Client: How does a small protein grip a surface where oily side chains and exposed strand backbone lie among charged groups? My target is small nuclear ribonucleoprotein G from Entamoeba, and my binder is an 83-residue minibinder.

Target sequence: MEKPKPELKHYLEKRILVKIHGKRSIIGVLSGYDEYMNLVLDEAYDASNPDTDKHIPIGMIMIRGNSILSVETIDPVHTTK

Starting binder: QKENDLQVIFIRTKDKDGKEDYIVIFIRENMLLKYPSKEDQYEYVIKVLKKELKNTKDKELKKGLREALKVFEKLLRELKAQQ

Here is the predicted structure of the unmutated complex.
């Protein structure tokens, strides 16, 4: 039985918003993923508090796929070189 | 007093049913500036994860560390194959 998978390859090197269980959000640049939707983000920061402009960079993080509610791009999906 | 510049930090949460849900690993950005390529950064992260895996007795933390290792090792192999 197959489920639709997000096409994460289209998000590579794009800044994405990852919503996580527990009302947490992380913004970062998608640098890698695997078949289980584990994500590695560069230049990541906690975006859970929308009221602040101060975003303390966390750095590189790994997010487990089973913790993810949604992934969406903040950058354009297609970028010409 | 100075803190370590690179940390592997687990943040655990629960879903609405109270089940354990996710583990997030934080690596401080300042340490990564010493490693300008992704290859070097992933190699350093793998080294740190292996060290933590040796030093950790917590079974759940060990599971998270092994999962993270698999992800970064796969990414490093893919980077090398592109060259």
């Amino acid at each position: 039985m197959e489920k639709p998978k997000p096409e994460l390859k289209h998000y590579l090197e794009k800044r994405i918003l990852v919503k996580i269980h527990g009302k947490r959000s992380i913004i970062g640049v998608l640098s890698g993923y695997d078949e289980y939707m584990n994500l590695v983000l560069d230049e990541a920061y906690d975006a859970s508090n929308p009221d602040t402009d101060k975003h303390i960079p966390i750095g590189m993080i790994m997010i487990r796929g089973n913790s993810i509610l949604s992934v969406e791009t903040i950058d354009p999906v297609h970028t010409t070189k | 007093q100075k803190e370590n510049d690179l940390q592997v930090i687990f943040i655990r949460t629960k879903d609405k049913d109270g089940k354990e849900d996710y583990i997030v690993i934080f690596i401080r950005e300042n340490m990564l500036l010493k490693y300008p390529s992704k290859e070097d950064q992933y190699e350093y992260v793998i080294k740190v994860l292996k060290k933590e895996l040796k030093n950790t007795k917590d079974k759940e933390l060990k599971k998270g560390l092994r999962e993270a290792l698999k992800v970064f090792e796969k990414l490093l192999r893919e980077l090398k194959a592109q060259q």

Consultant: It has to cover the oily groups while giving partners to any polar groups it shields from water. All structures and binding outcomes here are computed, not measured.

Client: What does S37P do, in the binder loop just before helix 1?

Consultant: This candidate is expected to be a much weaker binder. S37 has no stable contact with the target, and the proline version cannot be placed reliably, so contacts do not explain the result. Proline restricts the backbone and may distort the entry to the helix.

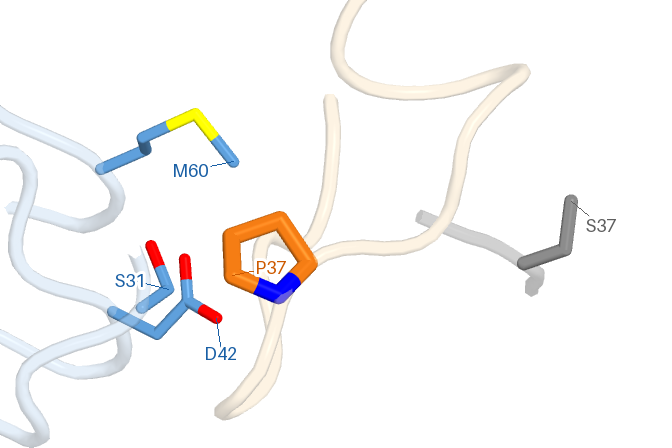
S37P overlaid on the earlier pose, with the old side chain gray, the new one orange, and target S31, D42 and M60 blue. Throughout, dashed lines are the polar contacts of just the one model drawn; only those that persist from model to model count as bonds in the text.

Client: What about I27E in strand 2, with L32R in the following loop?

Consultant: The pair is predicted to be neutral, so neither is kept. Both positions lose contact with target M60, including a backbone hydrogen bond from 27, while the arginine forms salt bridges with target D42 and E43. The gains may offset the losses.

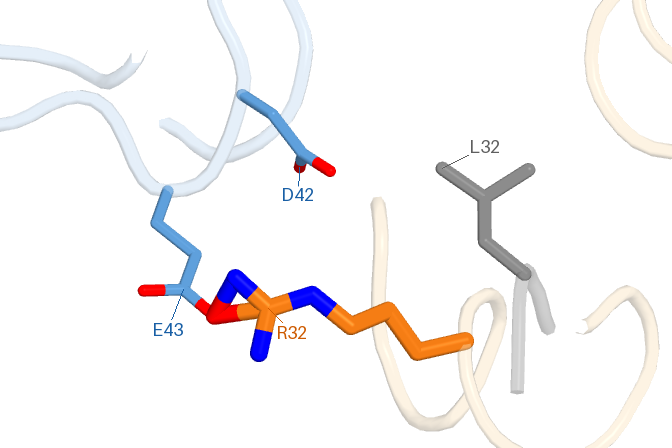
L32R beside target D42 and E43, with the old binder overlaid on the new pose.

Client: And I27W together with K38Q in helix 1?

Consultant: These are predicted to diminish binding greatly, leaving no dependable bound structure. Originally, I27 bonds to the backbone of target M60, and K38 pairs with target E13 and D42. Added bulk or lost charge could be responsible.

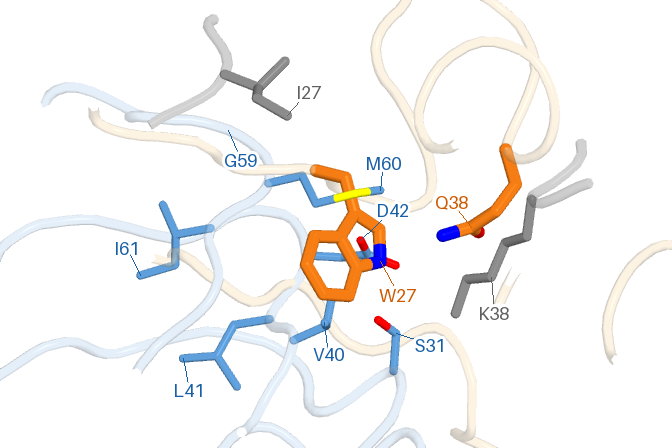
K38Q and I27W overlaid on the earlier pose, near target S31, D42, M60 and I61.

Client: How does Y22F in strand 2 fare with E67R in helix 2?

Consultant: It is predicted to bind more weakly. Position 22 loses its backbone hydrogen bond to target S67. At 67, a salt bridge with target R64 gives way to neighboring positive charges, which plausibly repel, though neither swap is isolated.

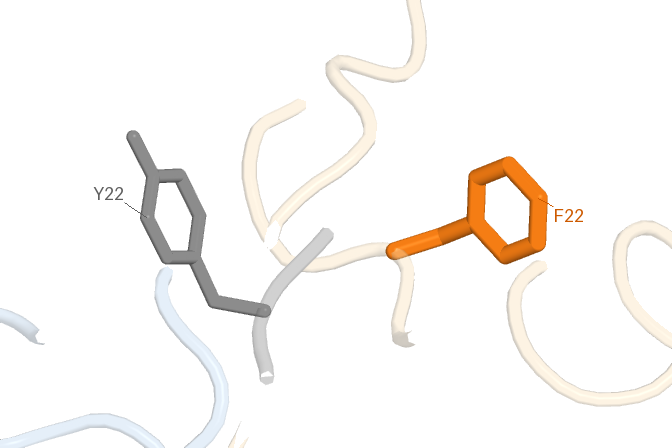
Y22F, with the old binder overlaid on the new pose and no target residue near enough to show.

Client: Suppose Y22S comes with the loop swap E29H?

Consultant: Predicted binding is about unchanged, and the start remains the running best. The serine hydrogen-bonds to target S67, while the histidine makes a backbone bond with target I58, which the glutamate only grazes. The ring at 22 seems dispensable in this combination.

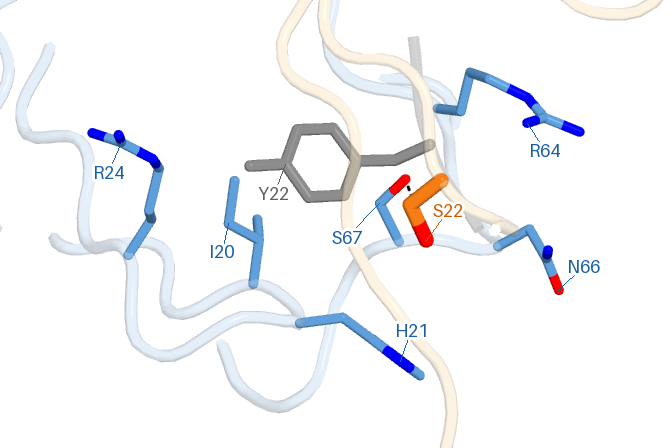
Y22S near target H21, R64, N66 and S67.

Client: What of Y22N and E29D, plus K74A in helix 2?

Consultant: That set is predicted to be deleterious. The asparagine rests against target S67 without the old hydrogen bond, and the aspartate only brushes target I58. Alanine gives up the lysine's packing against target D34 and its salt bridge to E35, which may contribute.

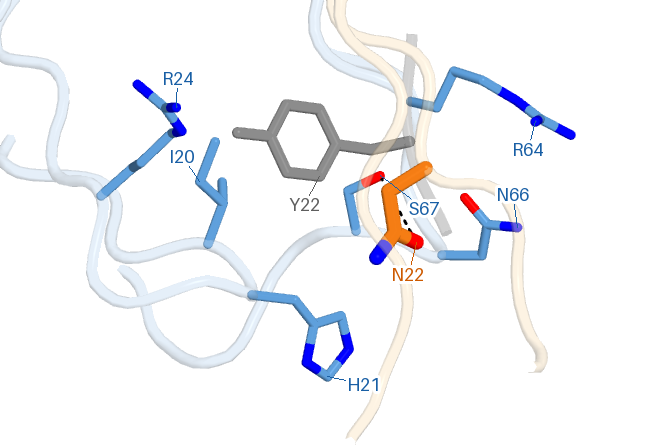
Y22N with target I20, H21, R64 and S67.

Client: What happens with D21G in strand 2, Q41N in helix 1 and E67L?

Consultant: The candidate is predicted to bind far more weakly, and its placement is uncertain. Leucine cannot keep the salt bridge to target R64, asparagine may fall short of target M60, and glycine may loosen the strand. Their effects cannot be separated.

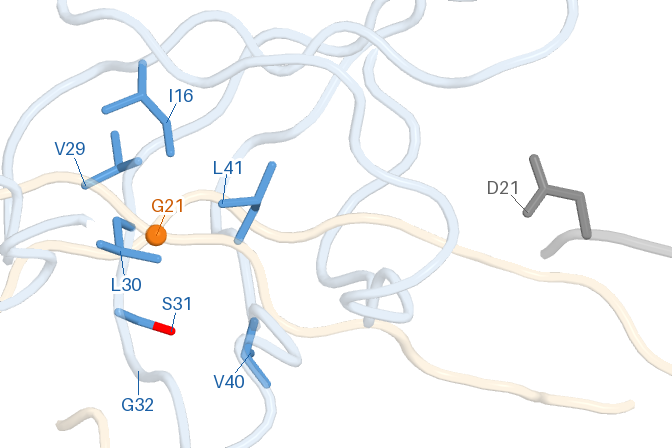
D21G overlaid on the earlier pose, with target V29, S31, G32 and V40.

Client: And K38M alone?

Consultant: It is predicted to be strongly deleterious, with no trustworthy bound arrangement. Methionine has roughly lysine's reach but no charge, suggesting that attraction to target E13 and D42 matters here.

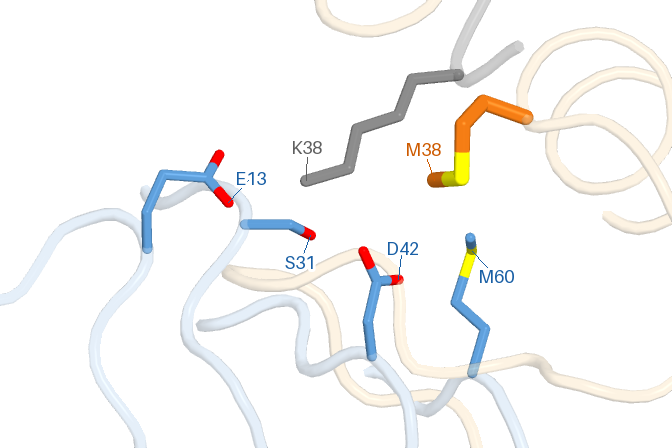
K38M overlaid on the earlier pose, near target E13, S31, D42 and M60.

Client: What about K38D?

Consultant: This too is expected to be a much weaker binder that cannot be positioned reliably. A short acid replaces the lysine that faced target E13 and D42. Since uncharged methionine also fares badly, losing the positive charge may be enough, even without repulsion.

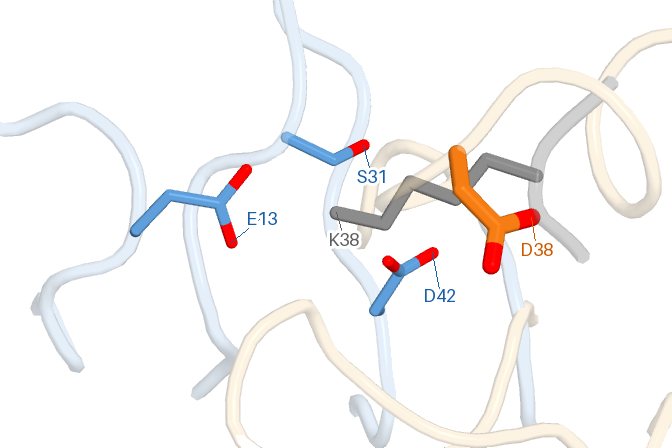
K38D overlaid on the earlier pose, near target E13, S31 and D42.

Client: How do D21Q, Y22T and I25V work together along strand 2?

Consultant: They are predicted to diminish binding. The glutamine meets target N66, and the backbone bond from 22 moves from target S67 to R64. Position 25 trades a backbone bond with target M62 for packing against I58 and I61. The strand may sit differently, but no single swap can be blamed.

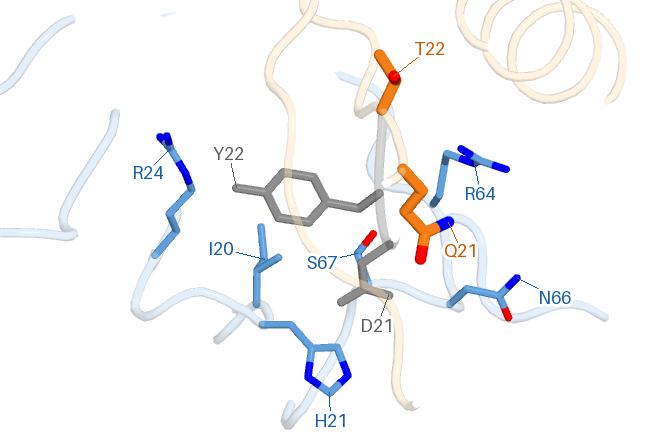
D21Q and Y22T beside target H21, R64, N66 and S67.

Client: What does V71L do in helix 2?

Consultant: It is predicted to boost binding, and this candidate becomes the running best. Valine touches only target N38, whereas leucine also reaches Y33, D34, L39 and V40. The longer hydrophobic side chain probably fills this patch better, outweighing losses elsewhere that include the bridge from binder K38 to target E13.

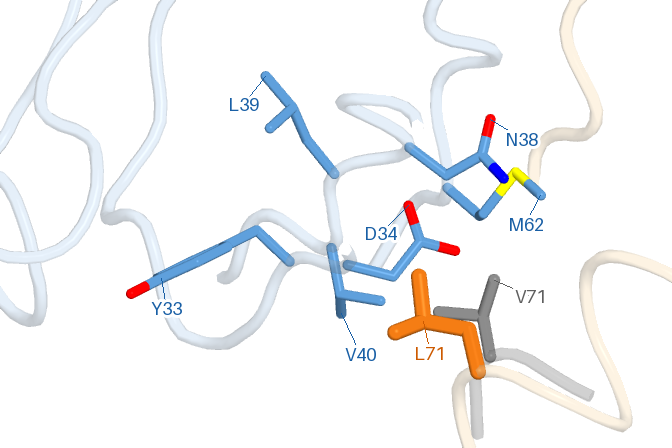
V71L among target Y33, D34, N38, L39, V40 and M62.

Client: With L71 in place, what about D21N and Q41M?

Consultant: Much weaker binding is predicted, with no credible bound structure. In the running best, D21 forms a salt bridge with target R64 and a hydrogen bond with S67, while binder Q41 hardly reaches target M60. That makes the lost charge at 21 the likelier cause, though it is unproven.

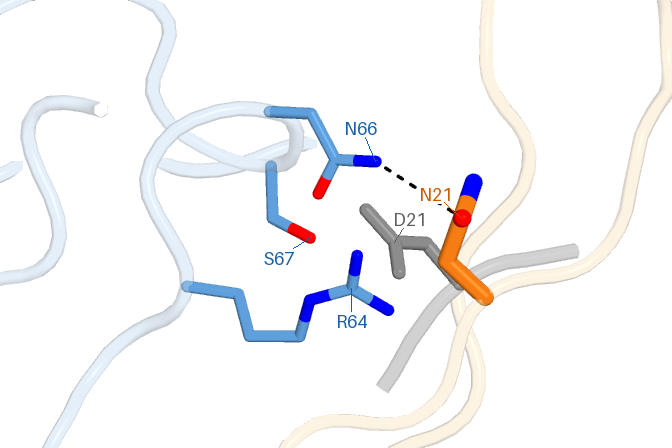
D21N beside target R64, N66 and S67.

Client: And I25V again, now with G64A in helix 2?

Consultant: This candidate is predicted to bind more tightly, so both swaps carry forward. Valine lies against target I58 as well as I61, and binder K16 gains a backbone bond with target N66. Alanine lightly touches target M62 and R64, where glycine has no stable contact, and may steady the helix. I25V also appears in a losing combination, so the credit belongs to the pair.

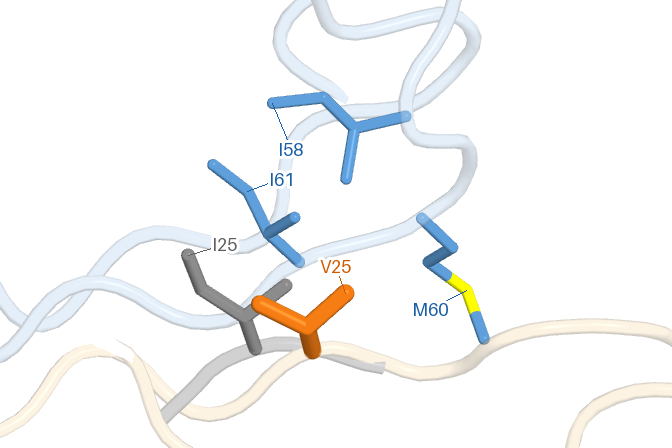
I25V next to target I58, M60 and I61.

Client: What comes of I11L in strand 1 with S37E?

Consultant: The result is expected to be a weaker binder. Position 11 still skims target R24 and position 37 still has no lasting partner, so local contacts explain little. Elsewhere, binder V24 loses its packing with target M62, and binder K38 loses the bridge to target E13 that is present again in the running best.

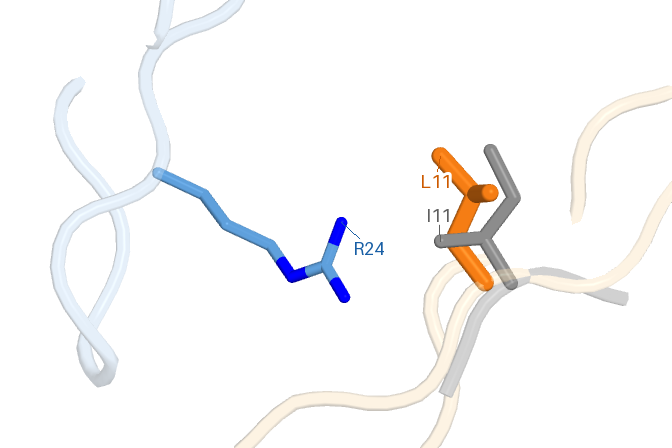
I11L beside target R24.

Client: How about Y42K in helix 1 with L71W?

Consultant: They are predicted to diminish binding sharply, and the binder's position becomes unclear. Y42 only brushes target S31 and M60, but L71 sits against the patch around target N38 and V40. Tryptophan may be too large there, although the new lysine could also be at fault.

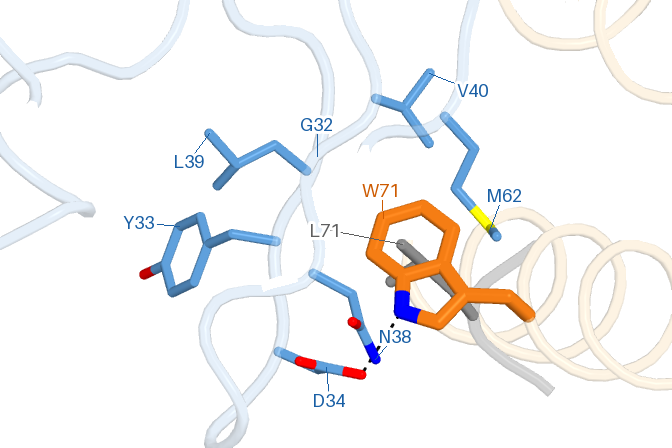
L71W with target Y33, D34, N38, V40 and M62.

Client: What about K14L in strand 1, D40V in helix 1 and E67D?

Consultant: Together they are predicted to be beneficial, and all join the running best. Leucine extends the contact at 14 from target H21 to G22. Aspartate forms a salt bridge with target R64, which the glutamate by this stage only grazes. Position 40 has no stable target contact either way. Packing and charge pairing may both help.

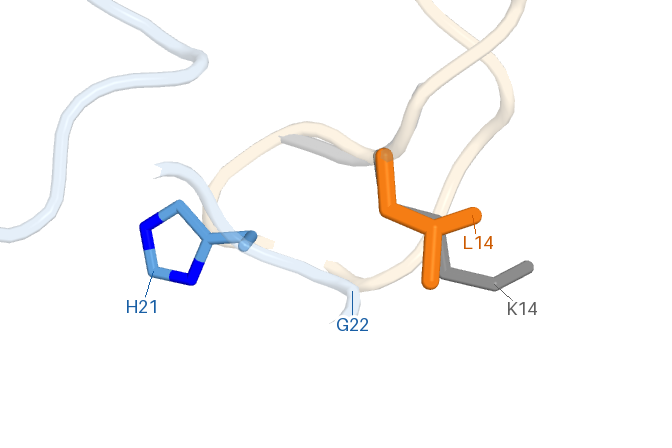
K14L against target H21 and G22.

Client: And Y44N in helix 1?

Consultant: It is predicted to be neutral and is not kept. Neither residue engages the target steadily, which fits a position outside the interface, although binder I11 loses its packing against target R24.

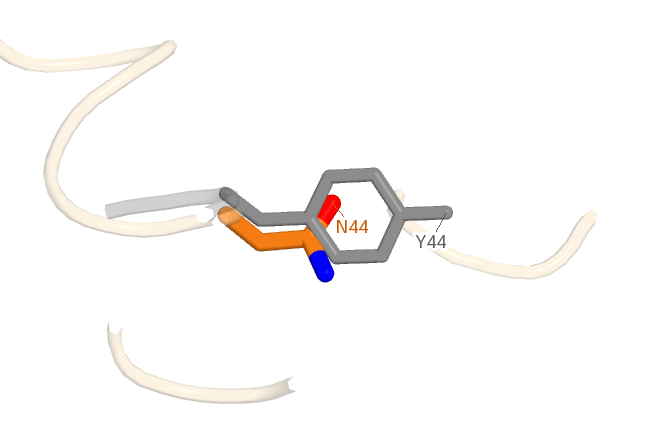
Y44N, with no target residue near enough to show.

Client: Which design is best overall?

Consultant: The one carrying K14L, I25V, D40V, G64A, E67D and V71L. It is expected to be a much stronger binder than the start, and its interface is modelled with confidence.

Final binder: QKENDLQVIFIRTLDKDGKEDYIVVFIRENMLLKYPSKEVQYEYVIKVLKKELKNTKDKELKKALRDALKLFEKLLRELKAQQ

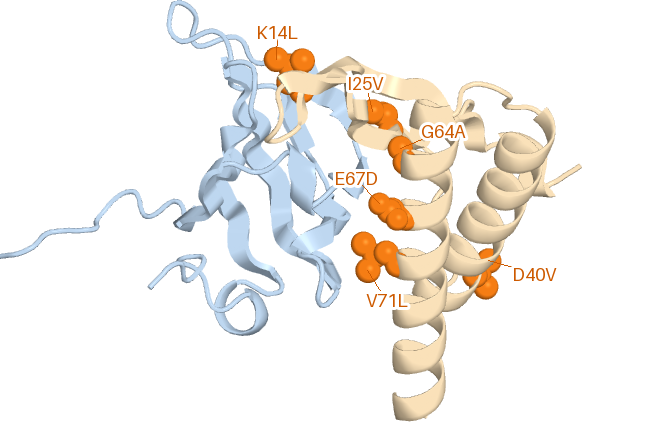
The whole final complex, with the target pale blue, the binder pale orange and the side chains that differ from the start as orange spheres.

Client: So what does this target want from a binder?

Consultant: The predictions favor a paired strand with hydrophobic packing around it. Binder V24 and F26 make backbone bonds to target M62 and M60, while the branched side chains of binder I23 and V25 cover target isoleucines, including I61. Alongside, binder L14 rests on target H21 and G22. On helix 2, the clearest single gain is leucine at 71, which joins F72 and L75 around target V40.

They also favor complementary charges: lysine at binder 38 for target E13, and acids at binder 21 and 67 for target R64. The evidence for lysine is direct, while that for the acids comes from combined swaps.

The predictions argue against proline at binder 37 and against removing or reversing the charge at 38. More tentatively, because other swaps come with them, they disfavor tryptophan at 27 or 71, alanine at 74, and a positive charge facing target R64.